# Substitutions in an antibody against a JAB domain protein

The target was a JAB domain-containing protein from the TACK group.

Target sequence: MKVSMGRMLLEAMLGLAREQHPHEVVLLLRGRTKGDTVRVEDFLVPPLAVGGSGFAEFPLHMLPIDFSIVGTAHSHPSGVLRPSVGDLNHFYGRIMILLAHPYTLTKAAAFNARGERLPIEVRD

Starting heavy (HC) and light (LC) variable domains, each numbered sequentially: VH: EVQLVESGGGLVQPGGSLRLSCAASGFTSVYPYSHWVRQAPGKGLEWLGEIRLSSGSTDYADSVKGRFTISADTSKNTAYLQMNSLRAEDTAVYYCARNDDQELGESKLYWGQGTLVTVSS VL: DIQMTQSPSSLSASVGDRVTITCRASQDIGNYLAWYQQKPGKAPKLLIYSADLTASGVPSRFSGSGSGTDFTLTISSLQPEDFATYYCQQYFDTPDTFGQGTKVEIK

Computed backbone of the complex, before any changes:
Amino acid sequence: MKVSMGRMLLEAMLGLAREQHPHEVVLLLRGRTKGDTVRVEDFLVPPLAVGGSGFAEFPLHMLPIDFSIVGTAHSHPSGVLRPSVGDLNHFYGRIMILLAHPYTLTKAAAFNARGERLPIEVRD
Amino acid sequence: EVQLVESGGGLVQPGGSLRLSCAASGFTSVYPYSHWVRQAPGKGLEWLGEIRLSSGSTDYADSVKGRFTISADTSKNTAYLQMNSLRAEDTAVYYCARNDDQELGESKLYWGQGTLVTVSS
Amino acid sequence: DIQMTQSPSSLSASVGDRVTITCRASQDIGNYLAWYQQKPGKAPKLLIYSADLTASGVPSRFSGSGSGTDFTLTISSLQPEDFATYYCQQYFDTPDTFGQGTKVEIK
């Protein structure tokens, strides 16, 4: 399984994480799966009404009715580009994308529910 | 008020073409998906395909791929299903469906009333 | 394509009964499963999404459970307005696919 996404989209996500640093940002990823490829085409920012905390604190019963949600992304202000046990326990969807300080293109990584790294194909 | 209204159904000969419309009003989602689903008389539901309105990206069920095309005109807030090379087995009520996820916990999936397409000699 | 098999195809029940409908996927679909209710001449109505999350405005007697390949819709106490046909849908991979439906009739 691999992830496909546009460069401008990835840069927007990294930019948002950079603006919020050192606070965590949490995103819902929109796209669809076709074959072994998860296409990420957009993201949704959860409302600040959930306290500005990471996605791990978002109540699951408040997830949108949106069949296009393929996973989540969140930032690691620590710079660690690996999922924690807590991240894996709150895994939602097909993929999890981590965005790590200093939020450059090389500090983004995708993972499956088992914490295994997935290739990201960045499209122009 | 949020509404979806399908139109364009009717009687058509085998091999013919027909274009269905799904007019949307009251939606506030920035980047919704629009879906087409059909139901043959006395049968279950069949997903036909979808369009992401932000990018125009589409996907189709194998049963209609190559014959049906989904498009949208965002200025008119309307999605379309172009049906070509119609067959008797395409006779069905055709629905459009679209999400509105304005707020987490209050998102909804809306369906139109359906429009009947009859393919018969 | 992912095949969805519902069981039973129909059932008869009385008001107040507990009703259970099952749906099996031909492969692991995680929690990417929805349940719909449909009455004659009407569009489907979403009841459950993400396998166990209740859609807005759906009575609490409807609940979903399961993950992976086996899923259940439960109506804890059947009401007169619940006589309808119920469909499951996977949205894990395109093309999306529905189960064949389960008709719930009054005994």
């Amino acid at each position: 399984m691999k992830v496909s996404m546009g460069r401008m989209l990835l840069e927007a996500m990294l930019g948002l994480a950079r603006e919020q640093h050192p606070h965590e940002v949490v995103l819902l990823l929109r796209g669809r799966t076709k074959g072994d490829t998860v296409r990420v085409e957009d993201f949704l920012v959860p409302p600040l009404a959930v306290g500005g905390s990471g996605f791990a604190e978002f109540p699951l019963h408040m997830l949108p009715i949106d069949f296009s949600i393929v996973g989540t992304a969140h930032s690691h202000p620590s710079g660690v580009l690996r999922p924690s046990v807590g991240d894996l326990n709150h895994f939602y969807g097909r993929i999890m994308i981590l965005l790590a300080h200093p939020y450059t293109l090389t500090k983004a990584a995708a993972f499956n529910a088992r914490g295994e790294r997935l290739p990201i194909e960045v499209r122009d | 008020e949020v509404q979806l209204v399908e139109s364009g159904g009717g009687l058509v000969q085998p091999g013919g073409s027909l274009r269905l419309s799904c007019a949307a009003s009251g939606f506030t989602s920035v980047y919704p998906y629009s879906h087409w689903v059909r139901q043959a008389p006395g049968k279950g539901l069949e997903w036909l395909g979808e369009i992401r309105l932000s990018s125009g990206s589409t996907d189709y069920a194998d049963s209609v791929k190559g014959r049906f095309t989904i498009s949208a005109d965002t200025s008119k807030n309307t999605a379309y299903l172009q049906m070509n090379s119609l067959r008797a087995e395409d006779t069905a009520v055709y629905y459009c469906a679209r999400n509105d996820d304005q707020e987490l916990g209050e998102s909804k999936l809306y369906w139109g009333q359906g429009t009947l397409v009859t393919v018969s000699s | 394509d992912i095949q969805m098999t519902q069981s039973p195809s129909s059932l008869s029940a009385s008001v107040g009964d507990r009703v259970t409908i099952t749906c099996r996927a031909s492969q692991d679909i995680g929690n990417y499963l929805a349940w719909y209710q449909q009455k004659p001449g009407k569009a489907p109505k979403l009841l459950i999404y993400s396998a166990d999350l209740t859609a807005s405005g759906v009575p609490s007697r409807f609940s979903g459970s399961g993950s992976g390949t086996d899923f259940t819709l439960t109506i804890s106490s059947l009401q007169p307005e619940d006589f309808a046909t119920y469909y499951c849908q996977q949205y894990f991979d395109t093309p999306d696919t529905f189960g064949q439906g389960t008709k719930v009739e009054i005994k």

All structures and outcomes here were computed, and none was tested experimentally.

## 1. HC Lys108Ser + LC Tyr91Pro + LC Asp96Glu

When introduced into the starting binder, these substitutions severely impaired predicted binding. LC Tyr91 had rested against target Phe67, and LC Asp96 had formed a salt bridge with target Arg32, while HC Lys108 only grazed the target. The variant could not be placed reliably, leaving the cause unresolved. The starting design remained the reference.

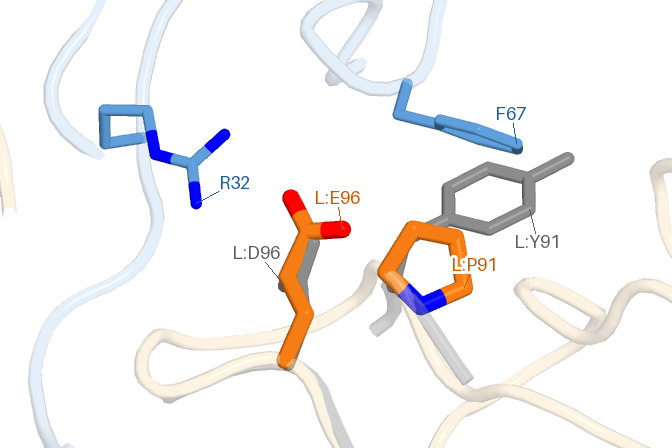
LC Tyr91Pro + LC Asp96Glu, with old side chains in gray, new ones in orange, and target Arg32 and Phe67 in blue. Dashes in these pictures mark polar contacts in a single prediction; the description keeps to bonds found in a majority of the models.

## 2. HC Arg52Tyr

The HC Arg52Tyr variant was predicted to bind better and became the reference. Arginine had formed a salt bridge with target Glu41. Tyrosine lay against target Arg30, Glu41 and Asp42 and hydrogen-bonded to Asp42. A neutral, polar ring may have suited this patch of mixed charges better than another positive charge.

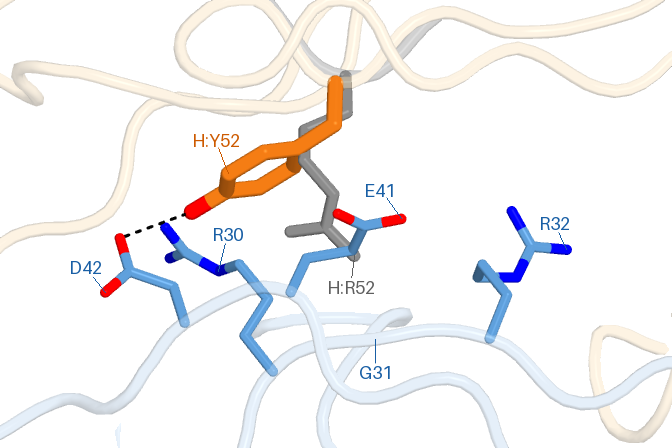
HC Arg52Tyr with target Arg30, Glu41 and Asp42.

## 3. HC Asp101Val + HC Lys108Arg

Predicted binding with this pair held about steady, and the reference stayed. HC Val101 gave up a salt bridge to target Arg30 but also removed a negative charge near target Asp66, effects that may have cancelled. HC Arg108 made no lasting contact.

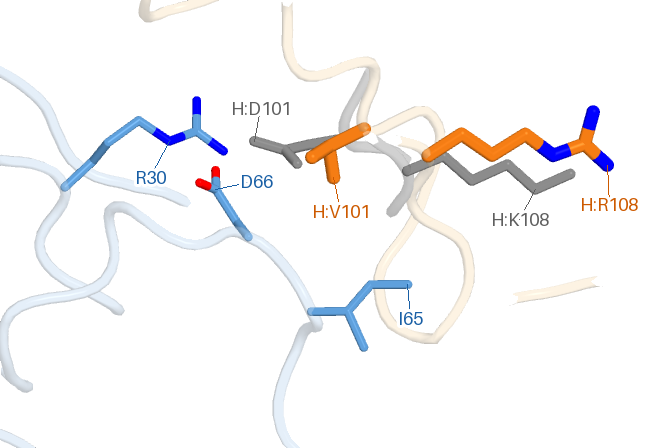
HC Asp101Val + HC Lys108Arg with target Arg30, Ile65 and Asp66.

## 4. HC Asn99Tyr + LC Tyr49Trp

Introduced together, these substitutions were neutral for modelled binding and were not kept. HC Tyr99 reached target Phe67, and LC Trp49 added target Pro64 to its contacts with Ile65 and Phe67. However, HC Ser107 lost its hydrogen bond to the target Ile65 backbone, perhaps offsetting the extra packing.

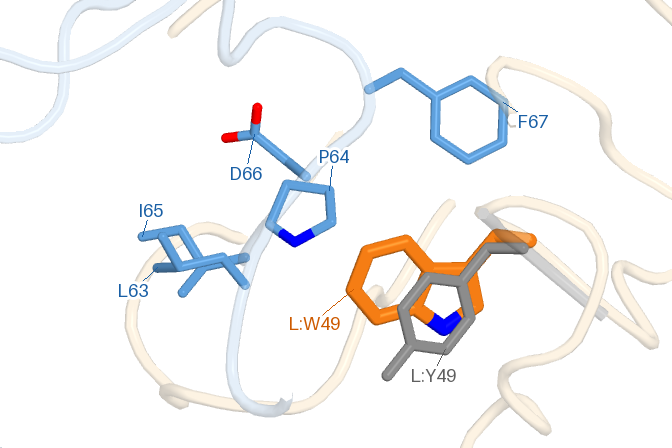
LC Tyr49Trp with target Pro64, Ile65 and Phe67.

## 5. HC Asn99Phe + HC Asp101Val + HC Leu104Phe + LC Phe92Tyr

For predicted binding, this combination was beneficial, and it became the reference. In the third HC binding loop, Phe99 met target Asp66 and Phe67, Val101 touched target Asp66, and Phe104 spread across target Pro46, Pro47 and Met62, where leucine had reached only Pro47. The hydroxyl-bearing LC Tyr92 added a hydrogen bond to target Arg94. Broader coverage of the target's loops plausibly helped, although no substitution was isolated.

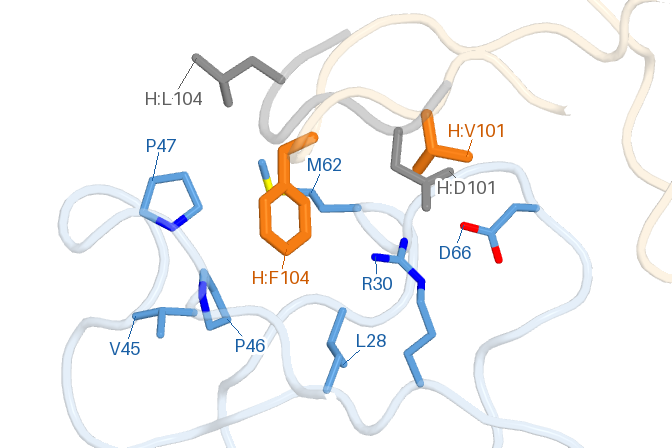
HC Leu104Phe + HC Asp101Val with target Arg30, Pro46, Pro47, Met62 and Asp66.

## 6. HC Tyr52Asn + HC Phe104Ile + LC Tyr91Met + LC Asp96Gln

When introduced into the reference, this set greatly impaired predicted binding and was discarded. It removed the rings contacting target Glu41, Pro47 and Phe67, along with the LC charge paired with target Arg32. No dependable complex emerged to show which loss mattered.

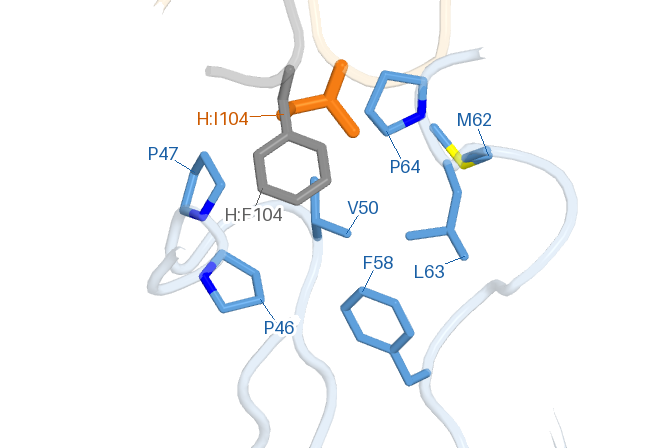
HC Phe104Ile with target Pro46, Pro47 and Met62.

## 7. LC Tyr32Leu + LC Gln89Trp

This variant was predicted to bind far worse and was dropped. Leucine could not replace the hydrogen bond from LC Tyr32 to the target Ile69 backbone, and tryptophan may have crowded the space where LC Gln89 had brushed target Phe67. Both explanations were tentative because the binder's placement was uncertain.

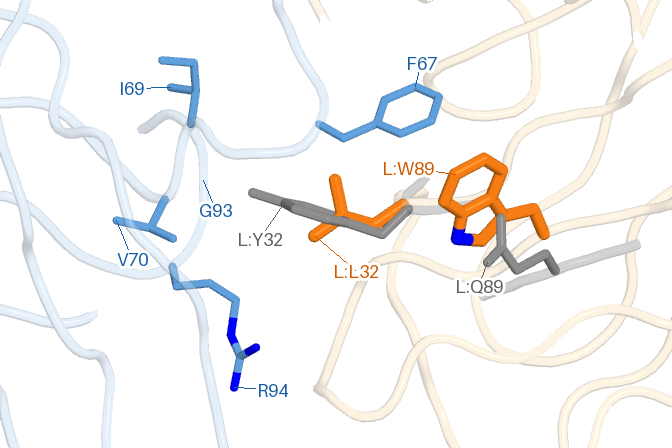
LC Tyr32Leu + LC Gln89Trp with target Phe67, Ile69 and Gly93.

## 8. HC Ser57Gly

Computed binding with HC Ser57Gly worsened, so serine stayed. From the second HC binding loop, it had hydrogen-bonded to target Arg39 and Glu41, whereas glycine made no stable contact. The small hydroxyl probably helped secure the loop against these charged strand residues.

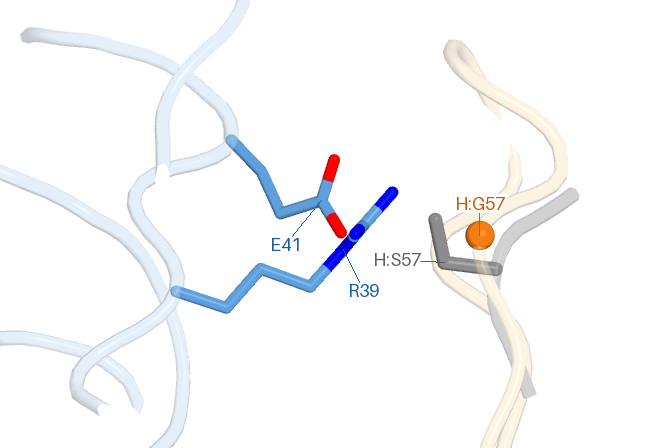
HC Ser57Gly with target Arg39 and Glu41.

## 9. HC Glu50Asp + LC Asp96Phe

Introduced together, these substitutions were a setback for predicted binding and were not retained. Both original acids had formed salt bridges with target Arg32. The shorter HC Asp50 kept its bridge but lost its packing, while LC Phe96 made no persistent contact. A looser hold on this arginine was a likely cause.

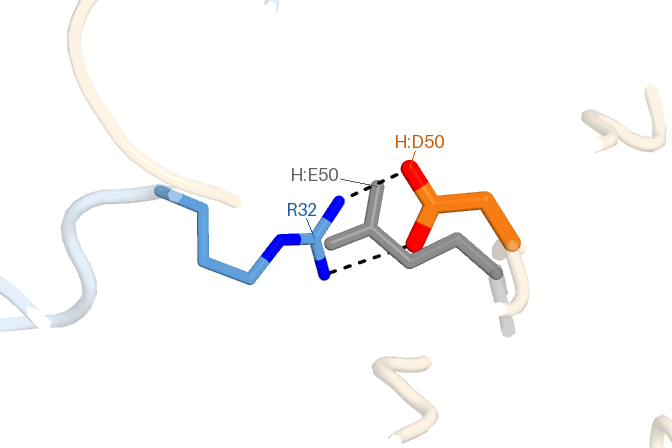
HC Glu50Asp with target Arg32.

## 10. HC Tyr31Ser + LC Thr94Val

For modelled binding, this pair was beneficial and gave the next reference. LC Val94 preserved the backbone hydrogen bond with target Thr33 and extended its packing from target Arg32 to Lys34, perhaps suiting their hydrocarbon stems. The LC Tyr91 backbone also gained a hydrogen bond to target Arg32. HC position 31 had no steady contact before or after, though an indirect contribution remained possible.

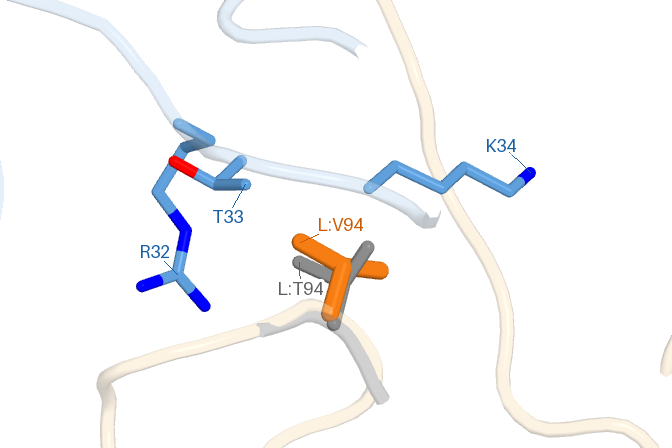
LC Thr94Val with target Arg32, Thr33 and Lys34.

## 11. LC Asp96Tyr

When introduced alone, LC Asp96Tyr sharply impaired predicted binding, so aspartate stayed. Tyrosine touched and hydrogen-bonded to target Arg32, but the salt bridge disappeared, as did the bond from LC Tyr32 to the target Ile69 backbone. This suggested that a compact acid suited the site, consistent with the declines in every earlier variant that replaced it.

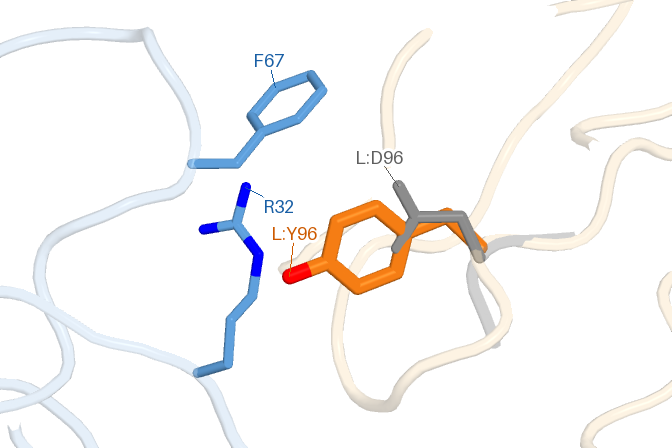
LC Asp96Tyr with target Arg32 and Phe67.

## 12. HC Tyr33Arg + HC Phe99His + LC Tyr49Gly

This variant was predicted to bind better and became the reference. HC Arg33 exchanged packing against target Gly31, Arg32 and Ser68 for a hydrogen bond to the target Phe67 backbone, despite approaching the like-charged Arg32. HC His99 retained contact only with target Phe67, and LC Gly49, in the framework, scarcely reached target Ile65.

Meanwhile, the backbones of HC Gln102 and Ser107 gained hydrogen bonds to target Arg30 and Ile65, respectively. The third HC binding loop may have settled more favorably, but no single substitution could be credited.

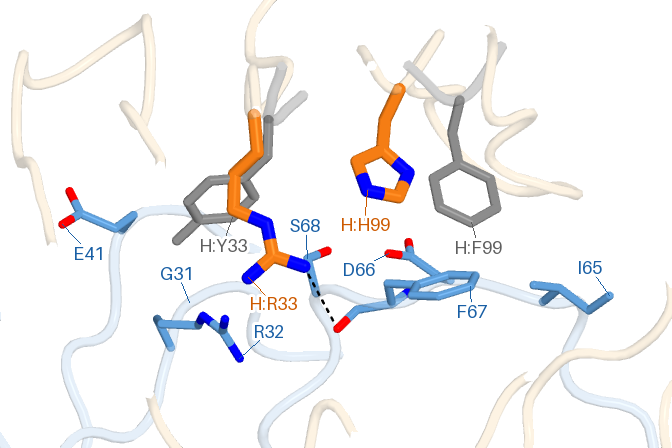
HC Tyr33Arg + HC Phe99His with target Gly31, Arg32, Phe67 and Ser68.

## 13. LC Gly49Leu

Predicted binding with LC Gly49Leu worsened greatly, and glycine was kept. Leucine packed against target Ile65, Asp66 and Phe67, but the newly gained backbone bonds of HC Gln102 and Ser107 vanished. Earlier designs had accommodated tyrosine and tryptophan here, so size alone was no explanation. Leucine may instead have disturbed this reference's particular loop arrangement.

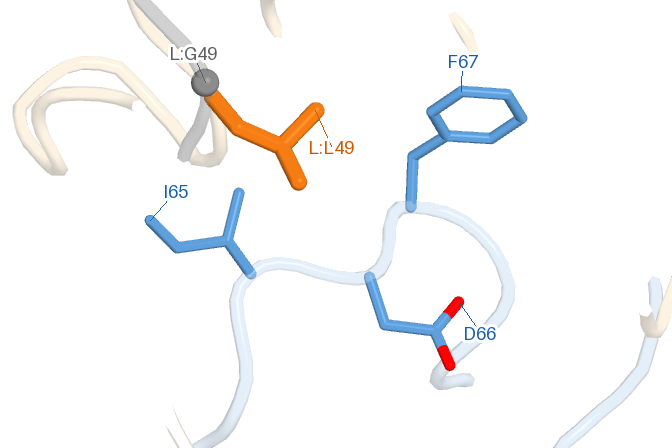
LC Gly49Leu with target Ile65, Asp66 and Phe67.

## 14. HC Tyr52Asn + HC Asp59Thr + LC Tyr32His + LC Tyr92Arg

Introduced together, these substitutions were a major setback for predicted binding, and the reference stood. HC Asn52 hydrogen-bonded to target Glu41, but HC Thr59 lost the salt bridges to target Lys34 and Arg39. LC His32 lost the bond to the target Ile69 backbone, and LC Arg92 put positive charge beside target Arg94. Poorer charge matching probably contributed.

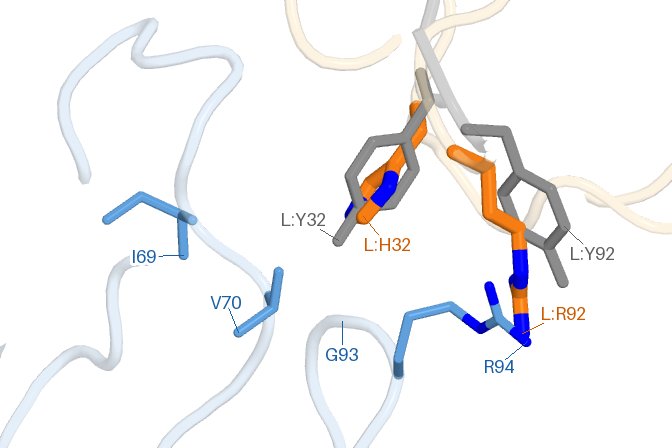
LC Tyr32His + LC Tyr92Arg with target Ile69, Gly93 and Arg94.

## The resulting design and what the target favored

Variant 12 was the best design, with far better predicted binding than the start and a confidently modelled interface. It carried HC Tyr31Ser + Tyr33Arg + Arg52Tyr + Asn99His + Asp101Val + Leu104Phe and LC Tyr49Gly + Phe92Tyr + Thr94Val.

Final sequences: VH: EVQLVESGGGLVQPGGSLRLSCAASGFTSVSPRSHWVRQAPGKGLEWLGEIYLSSGSTDYADSVKGRFTISADTSKNTAYLQMNSLRAEDTAVYYCARHDVQEFGESKLYWGQGTLVTVSS VL: DIQMTQSPSSLSASVGDRVTITCRASQDIGNYLAWYQQKPGKAPKLLIGSADLTASGVPSRFSGSGSGTDFTLTISSLQPEDFATYYCQQYYDVPDTFGQGTKVEIK

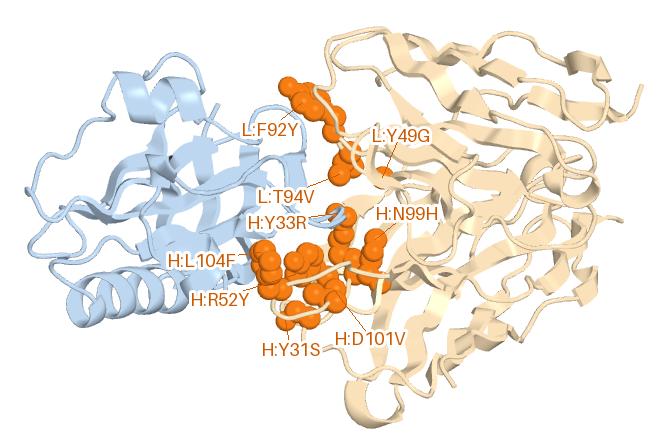
The final complex, with the target in pale blue, the binder in pale orange and substituted side chains as orange spheres.

The predictions favored acids facing the target's basic residues: HC Glu50 and especially LC Asp96 at Arg32, HC Asp59 at Lys34 and Arg39, and LC Asp93 at Arg94. Around target Glu41, they preferred the hydroxyl-bearing HC Tyr52 and Ser57.

The favored design also placed rings on the target's loops, with HC Phe104 over Pro46 and Pro47, HC His99 and LC Tyr91 against Phe67, and LC Tyr32 and Tyr92 against Arg94, although these were varied only in combinations.

The predictions argued against replacing LC Asp96, removing the HC Ser57 hydroxyl, or filling the space at LC Gly49 at the expense of the neighboring HC loop's backbone hydrogen bonds.